User: The target is a response regulator from Pseudomonadota.

Target sequence: MAVKVMIVDDSFMMRMLIADVVKADPDLSVVGDADNGKTAMDRVAGFAPDVVLLDIEMPVMDGLETLKRLKLASRAKVIIVSSVAQVGSPQAMEARRLGAFDVIAKPSGAMSLDLKEKRGSEIVRAVRKAAGLPA

Starting nanobody sequence: EVQLVESGGGLVKPGGSLRLSCAASGFAVSTNALFWFRQAPGKEREFVSAISKDGEIYYADSVKGRFTISRDNAKNSLYLQMNSLRAEDTAVYYCVTEDVTALGAELYWGQGTLVTVSS

Modelled complex:
Amino acid sequence: MAVKVMIVDDSFMMRMLIADVVKADPDLSVVGDADNGKTAMDRVAGFAPDVVLLDIEMPVMDGLETLKRLKLASRAKVIIVSSVAQVGSPQAMEARRLGAFDVIAKPSGAMSLDLKEKRGSEIVRAVRKAAGLPA
Amino acid sequence: EVQLVESGGGLVKPGGSLRLSCAASGFAVSTNALFWFRQAPGKEREFVSAISKDGEIYYADSVKGRFTISRDNAKNSLYLQMNSLRAEDTAVYYCVTEDVTALGAELYWGQGTLVTVSS
């Protein structure tokens, strides 16, 4: 039974790229997405994900606020995937304090090839670890 | 100001072809992700095709092998070559760009061009 992954990122292109990375692993499945934190909160119960991949910088409701609410409303493990989540940044530290399972920095700018090539295996390993699968 | 103007829609018989164009202004097409979306009467807008700023290309399953997206940086334009058209391809087609700022991403839409596939 595949691990259910939900993707929350306000960039349509980024959601497509992350979905490609997740779908390449036969043990993982993308069950839904959302383009902001409010829509994510509206949809999370219906998608019933095991893992949420969550961006920080989003309109309407950002990812740190969404993380707080997910920790109260869902049993899903939350992994932050964001350009502002560099090692040692205030945002990465705050995400971990709020209970993110892991924090992954995505490349700054729209370097989509770098996401797949340089962060794809990191994203998959984090999802697998959050779901209790061999990484 | 970002503007997107679609053209090339029209009436075509099943199995026919059309080429849609989208003239962009206010930004360089090489700097943004670009999309084609469509909306059939009474239905939600649906994704058709995308090209990233780095040139990665995506298609909805329903159009793979029949449609080809391309862009011309010198003409600042996006294109959609539509072949082997079917009645279910009847829709208003929208050219769309994604503008990514420090506060997040926003989609900008053209006004659309109508494609009708009918016997």

Model: All structures and outcomes here are computed predictions, not experimental measurements.

User: Numbering each chain sequentially, is the binder mutation A105P deleterious to binding?

Model: Yes, it is predicted to be severely deleterious. In CDR3, A105 rests against target D10 and S11, and its backbone hydrogen-bonds to D10. With proline, no reliable binding mode emerges, perhaps because the ring disturbs a close fit. The starting design remains the parent, the best so far on which each trial builds.

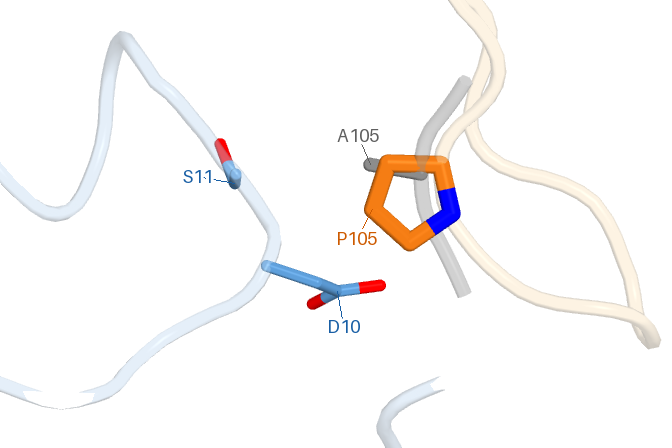
A105P is overlaid on the parent's pose, with the old side chain gray, the new one orange, and target D10 and S11 blue. In every panel, a dashed line is a polar contact in that particular model; the text goes by what most predictions agree on, which may be fewer bonds.

User: I only have budget for variants that improve binding. Does Y58Q with A105Y qualify?

Model: It doesn't; predicted binding drops sharply. Y58 in CDR2 lies against the target's helical M13, M16 and L17, and the variant cannot be placed convincingly. Glutamine may cover that nonpolar patch poorly, or tyrosine may crowd target D10 and S11, but this trial cannot separate the two.

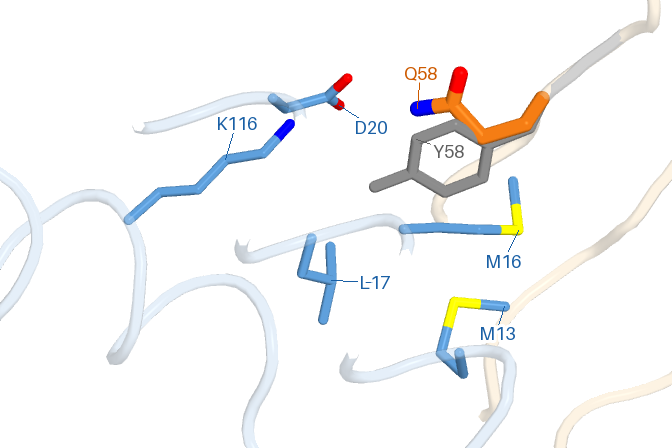
Y58Q is overlaid on the parent's pose near target M13, M16 and L17.

User: Can you tell me whether K53N with E98L damages the interface?

Model: Yes, predicted binding suffers greatly. In the parent, K53 of CDR2 touches target A110, while E98 of CDR3 hydrogen-bonds to target S11 and the backbone of F12. The variant has no dependable pose. Leucine's side chain cannot form those bonds, a plausible cause, though K53N may contribute.

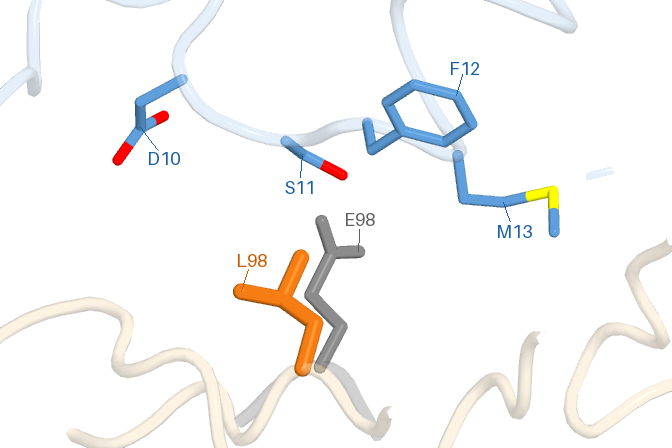
E98L is overlaid on the parent's pose near target S11, F12 and M13.

User: Is A105S deleterious?

Model: Yes, strongly so in the prediction. Alanine's contacts with target D10 and S11 give way to an uncertain placement of the binder. Serine adds only a hydroxyl, which suggests that this spot tolerates little extra size or polarity.

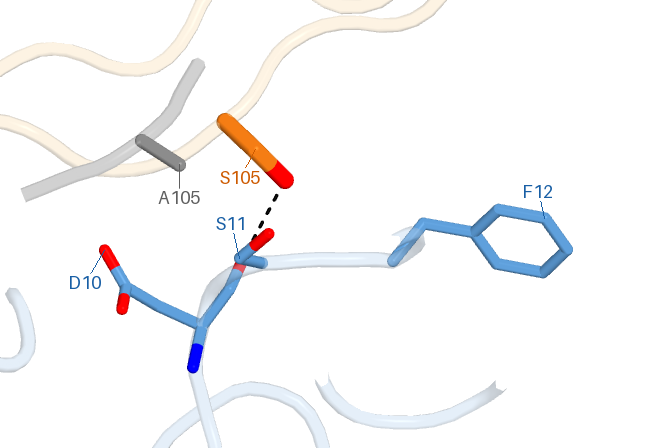
A105S is shown beside target D10, S11 and F12.

User: Does F35L with E56W earn a place in my budget?

Model: It does; predicted binding goes up, and this becomes the parent. L35 in CDR1 keeps phenylalanine's contacts with target F12 and M13. In CDR2, E56 lies against target L113, whereas W56 leans on K116, whose long side chain can suit an aromatic face.

Binder A50 also gains contact with target M13, while S52 loses its packing there, Y58 leaves target L17, and D54 gives up a hydrogen bond to target S112. Neither mutation can be credited alone.

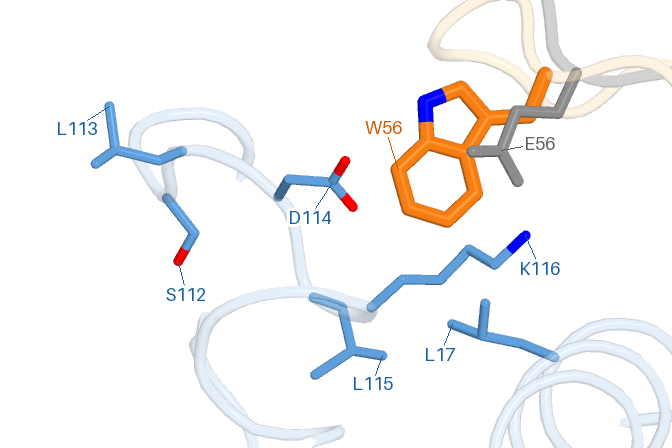
E56W is shown among target L17, S112, L113 and K116.

User: Would W56K damage this new parent's interface?

Model: Yes, binding is expected to suffer. Tryptophan's packing against target K116 is replaced by two positive charges close together. Repulsion and the loss of a broad ring probably both count, so W56 stays.

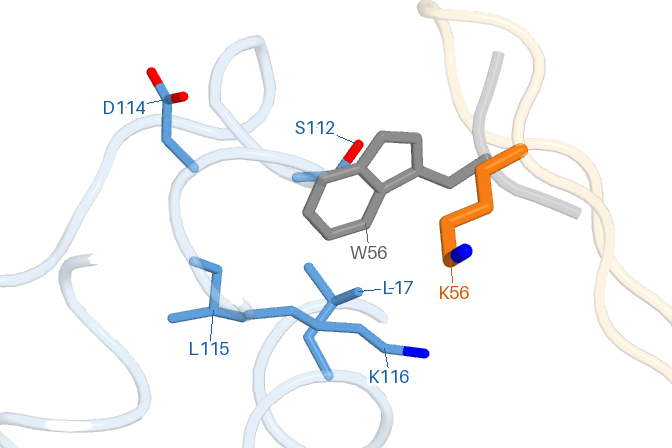
W56K is shown near target L17, S112 and K116.

User: Is E98M deleterious to binding?

Model: Yes, the predicted loss is large. The parent's E98 touches target S11 and M13 and hydrogen-bonds to S11 and the F12 backbone, while the variant finds no convincing pose. Methionine has similar reach but no carboxylate, suggesting that filling the space is not enough.

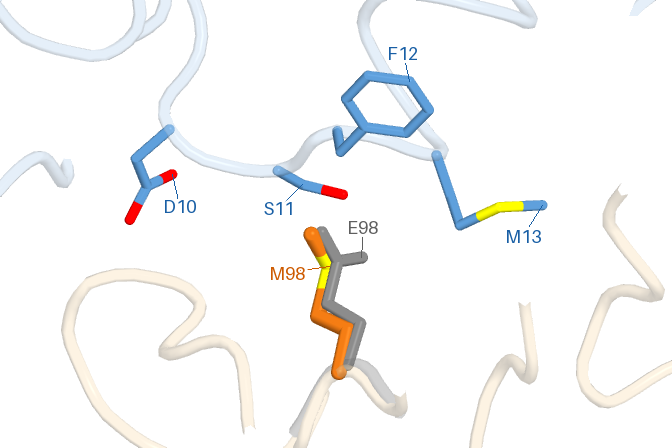
E98M is overlaid on the parent's pose beside target S11, F12 and M13.

User: Does S52P with A102V qualify as an improvement?

Model: It doesn't; computed binding falls steeply, leaving no trustworthy pose. S52 in CDR2 only grazes target M13, as A102 in CDR3 does target E57, so these contacts don't explain the loss. Proline might distort CDR2, but its effect is not isolated.

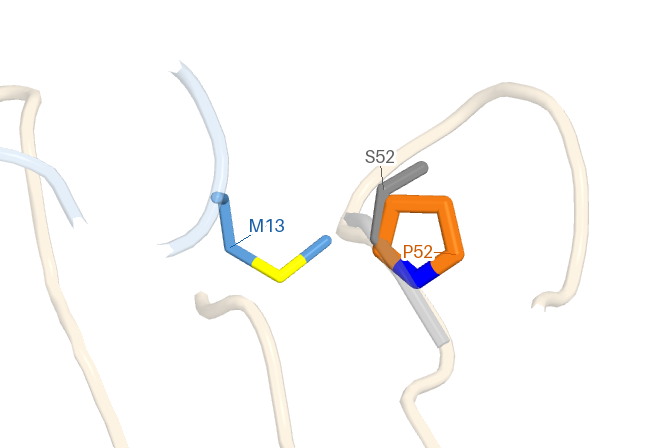
S52P is overlaid on the parent's pose next to target M13.

User: Can you tell me whether A105R harms the interface?

Model: Yes, modelled binding suffers badly. Arginine might seem a partner for the acidic target D10, yet alanine's fit against D10 and S11 is replaced by no reliable arrangement. As with proline and serine, the likely problem is a site suited to a small, nonpolar side chain.

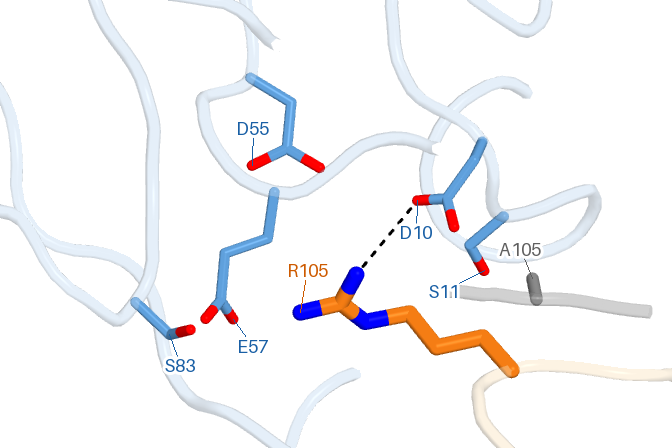
A105R is shown with target D10, S11, D55 and E57.

User: Is G104K deleterious?

Model: Yes, it is predicted to weaken binding. G104 in CDR3 only brushes target D10. Lysine reaches target E57, and binder E98 gains a hydrogen bond to the backbone of target M13. These contacts look helpful and don't explain the decline; one possibility is that confining a flexible, charged chain costs more than it returns.

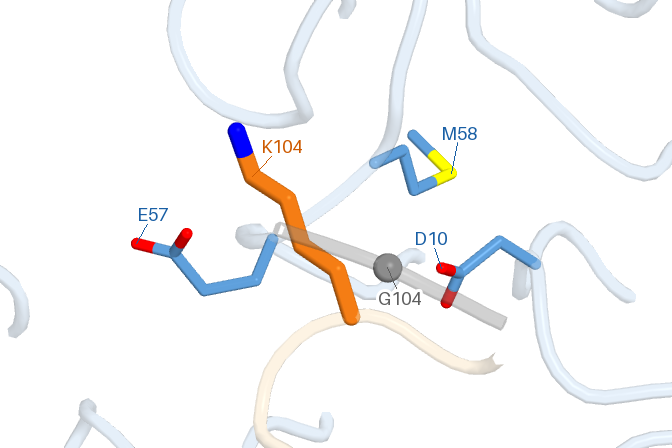
G104K is shown near target D10, E57 and M58.

User: Is A50W worth my budget?

Model: It isn't; predicted binding goes far down. A50 in CDR2 sits against target M13, and with tryptophan the binder has no credible placement. Although the surface is nonpolar, there is probably no room for so large a ring.

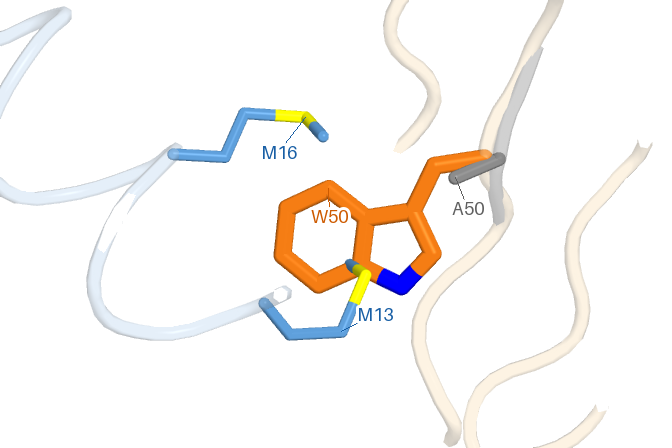
A50W is overlaid on the parent's pose beside target M13 and M16.

User: Does A102I damage the interface?

Model: No, binding is expected to hold about level. Alanine and isoleucine alike only skim target E57, so the added nonpolar bulk seems to find nothing useful to cover. The parent keeps A102.

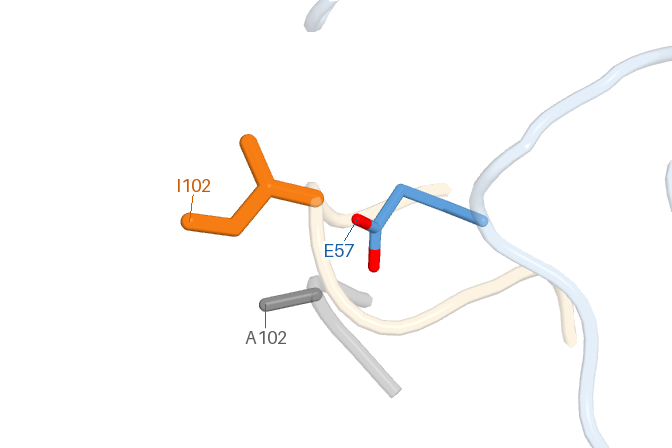
A102I is shown next to target E57.

User: Is E98Q deleterious?

Model: Yes, it is predicted to be very harmful. Glutamine keeps nearly the same shape and can still form hydrogen bonds, yet no dependable complex results. The bonds to target S11 and the F12 backbone probably need a charged acceptor. F12 begins a helix, where exposed backbone NH groups generally welcome a carboxylate.

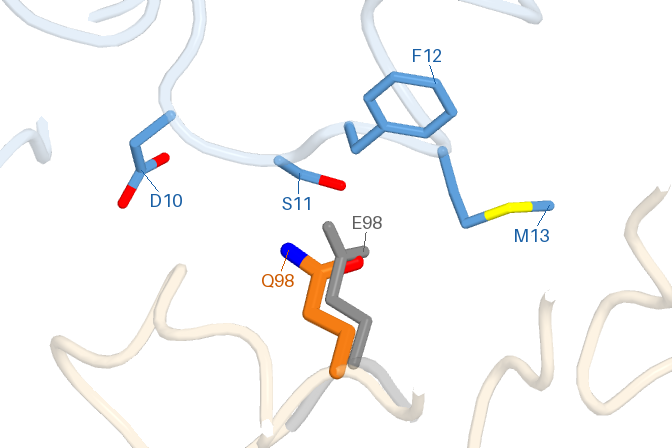
E98Q is overlaid on the parent's pose near target S11, F12 and M13.

User: If I pay only for improvements, does E98T qualify?

Model: It doesn't; computed binding drops heavily, and the pose becomes uncertain. Threonine offers a hydroxyl but lacks glutamate's charge and its reach toward target S11 and F12. Every replacement so far removes the carboxylate, the likely common cause.

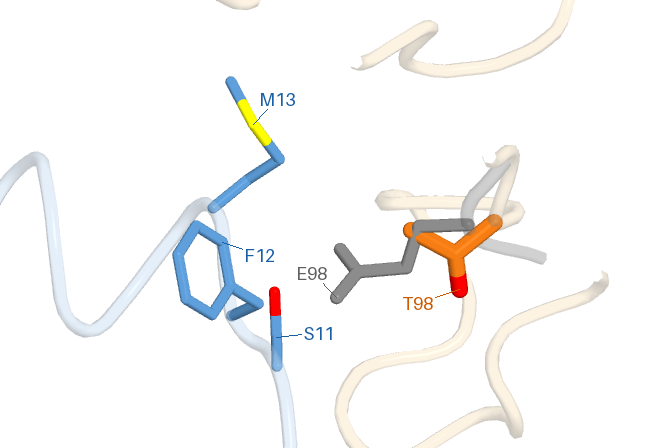
E98T is overlaid on the parent's pose alongside target S11, F12 and M13.

User: Would you be able to tell me whether G104Y damages the interface?

Model: No, it is predicted to benefit binding, and the variant becomes the parent. Where glycine hardly meets target D10, tyrosine spreads across the target loop at E57, M58 and P59. Binder E98 also gains a hydrogen bond to the target M13 backbone. G104K gains that bond too, so the ring's broader packing is the likelier explanation.

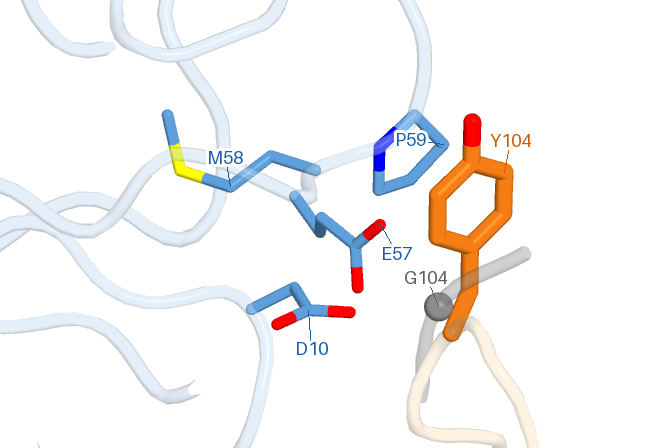
G104Y is shown with target D10, E57, M58 and P59.

User: Is K53G deleterious?

Model: No, it is predicted to be advantageous and is carried forward. In the parent, K53 makes only glancing contact with target G109, and glycine has no lasting contact at all. The contacts don't account for the gain, though glycine may let CDR2 settle more comfortably.

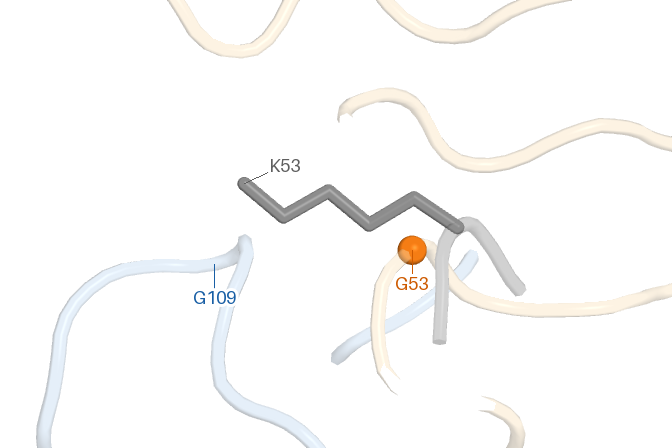
K53G is shown near target G109.

User: Does A50V qualify for my budget?

Model: It doesn't; predicted binding is about flat. Alanine rests on target M13, whereas valine only grazes it. Binder L35 also loses its packing there, while binder S52 gains a hydrogen bond to target S112. These shifts may cancel out, and the parent keeps A50.

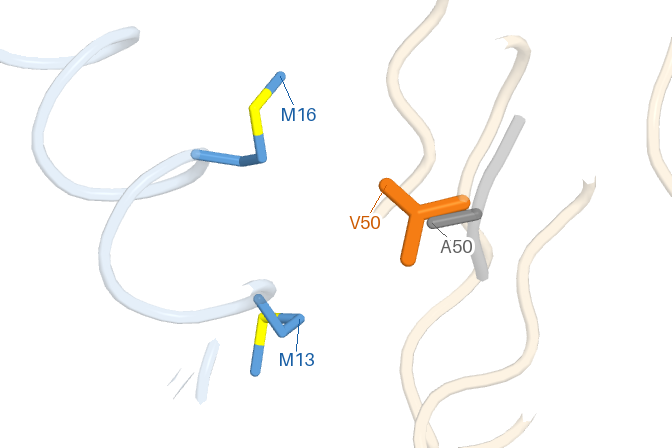
A50V is shown beside target M13 and M16.

User: Which design is best overall?

Model: The one carrying F35L, K53G, E56W and G104Y. It is predicted to bind far better than the start, with moderate confidence in its modelled interface.

Final sequence: EVQLVESGGGLVKPGGSLRLSCAASGFAVSTNALLWFRQAPGKEREFVSAISGDGWIYYADSVKGRFTISRDNAKNSLYLQMNSLRAEDTAVYYCVTEDVTALYAELYWGQGTLVTVSS

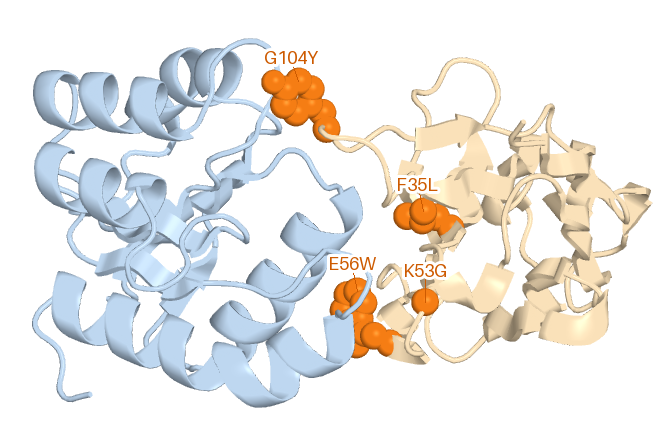
The final complex is shown with the target pale blue, the binder pale orange, and side chains that differ from the start as orange spheres.

User: What does this target want from a binder?

Model: The predictions favor a precise polar anchor in CDR3: glutamate at 98 bonding to target S11 and the F12 backbone, and alanine at 105 fitting against target D10 and S11. Beside them, they favor tyrosine at 104 across target E57, M58 and P59.

They also favor nonpolar cover for target F12, M13 and M16, supplied by binder A33, L35, A50 and Y58 with framework F37 and F47. In the final model, the broad ring of binder W56 spans target M13, M16, L17, L113 and K116, while binder D54 hydrogen-bonds to the backbone of target S112 and L113. Binder position 53 does well without a side chain. A33, F37, F47 and D54 are never varied, so their roles rest on modelled contacts alone.

On the binder, the predictions argue against replacing E98 or A105, even conservatively, against lysine at 56 or 104, and against a bulky ring at 50.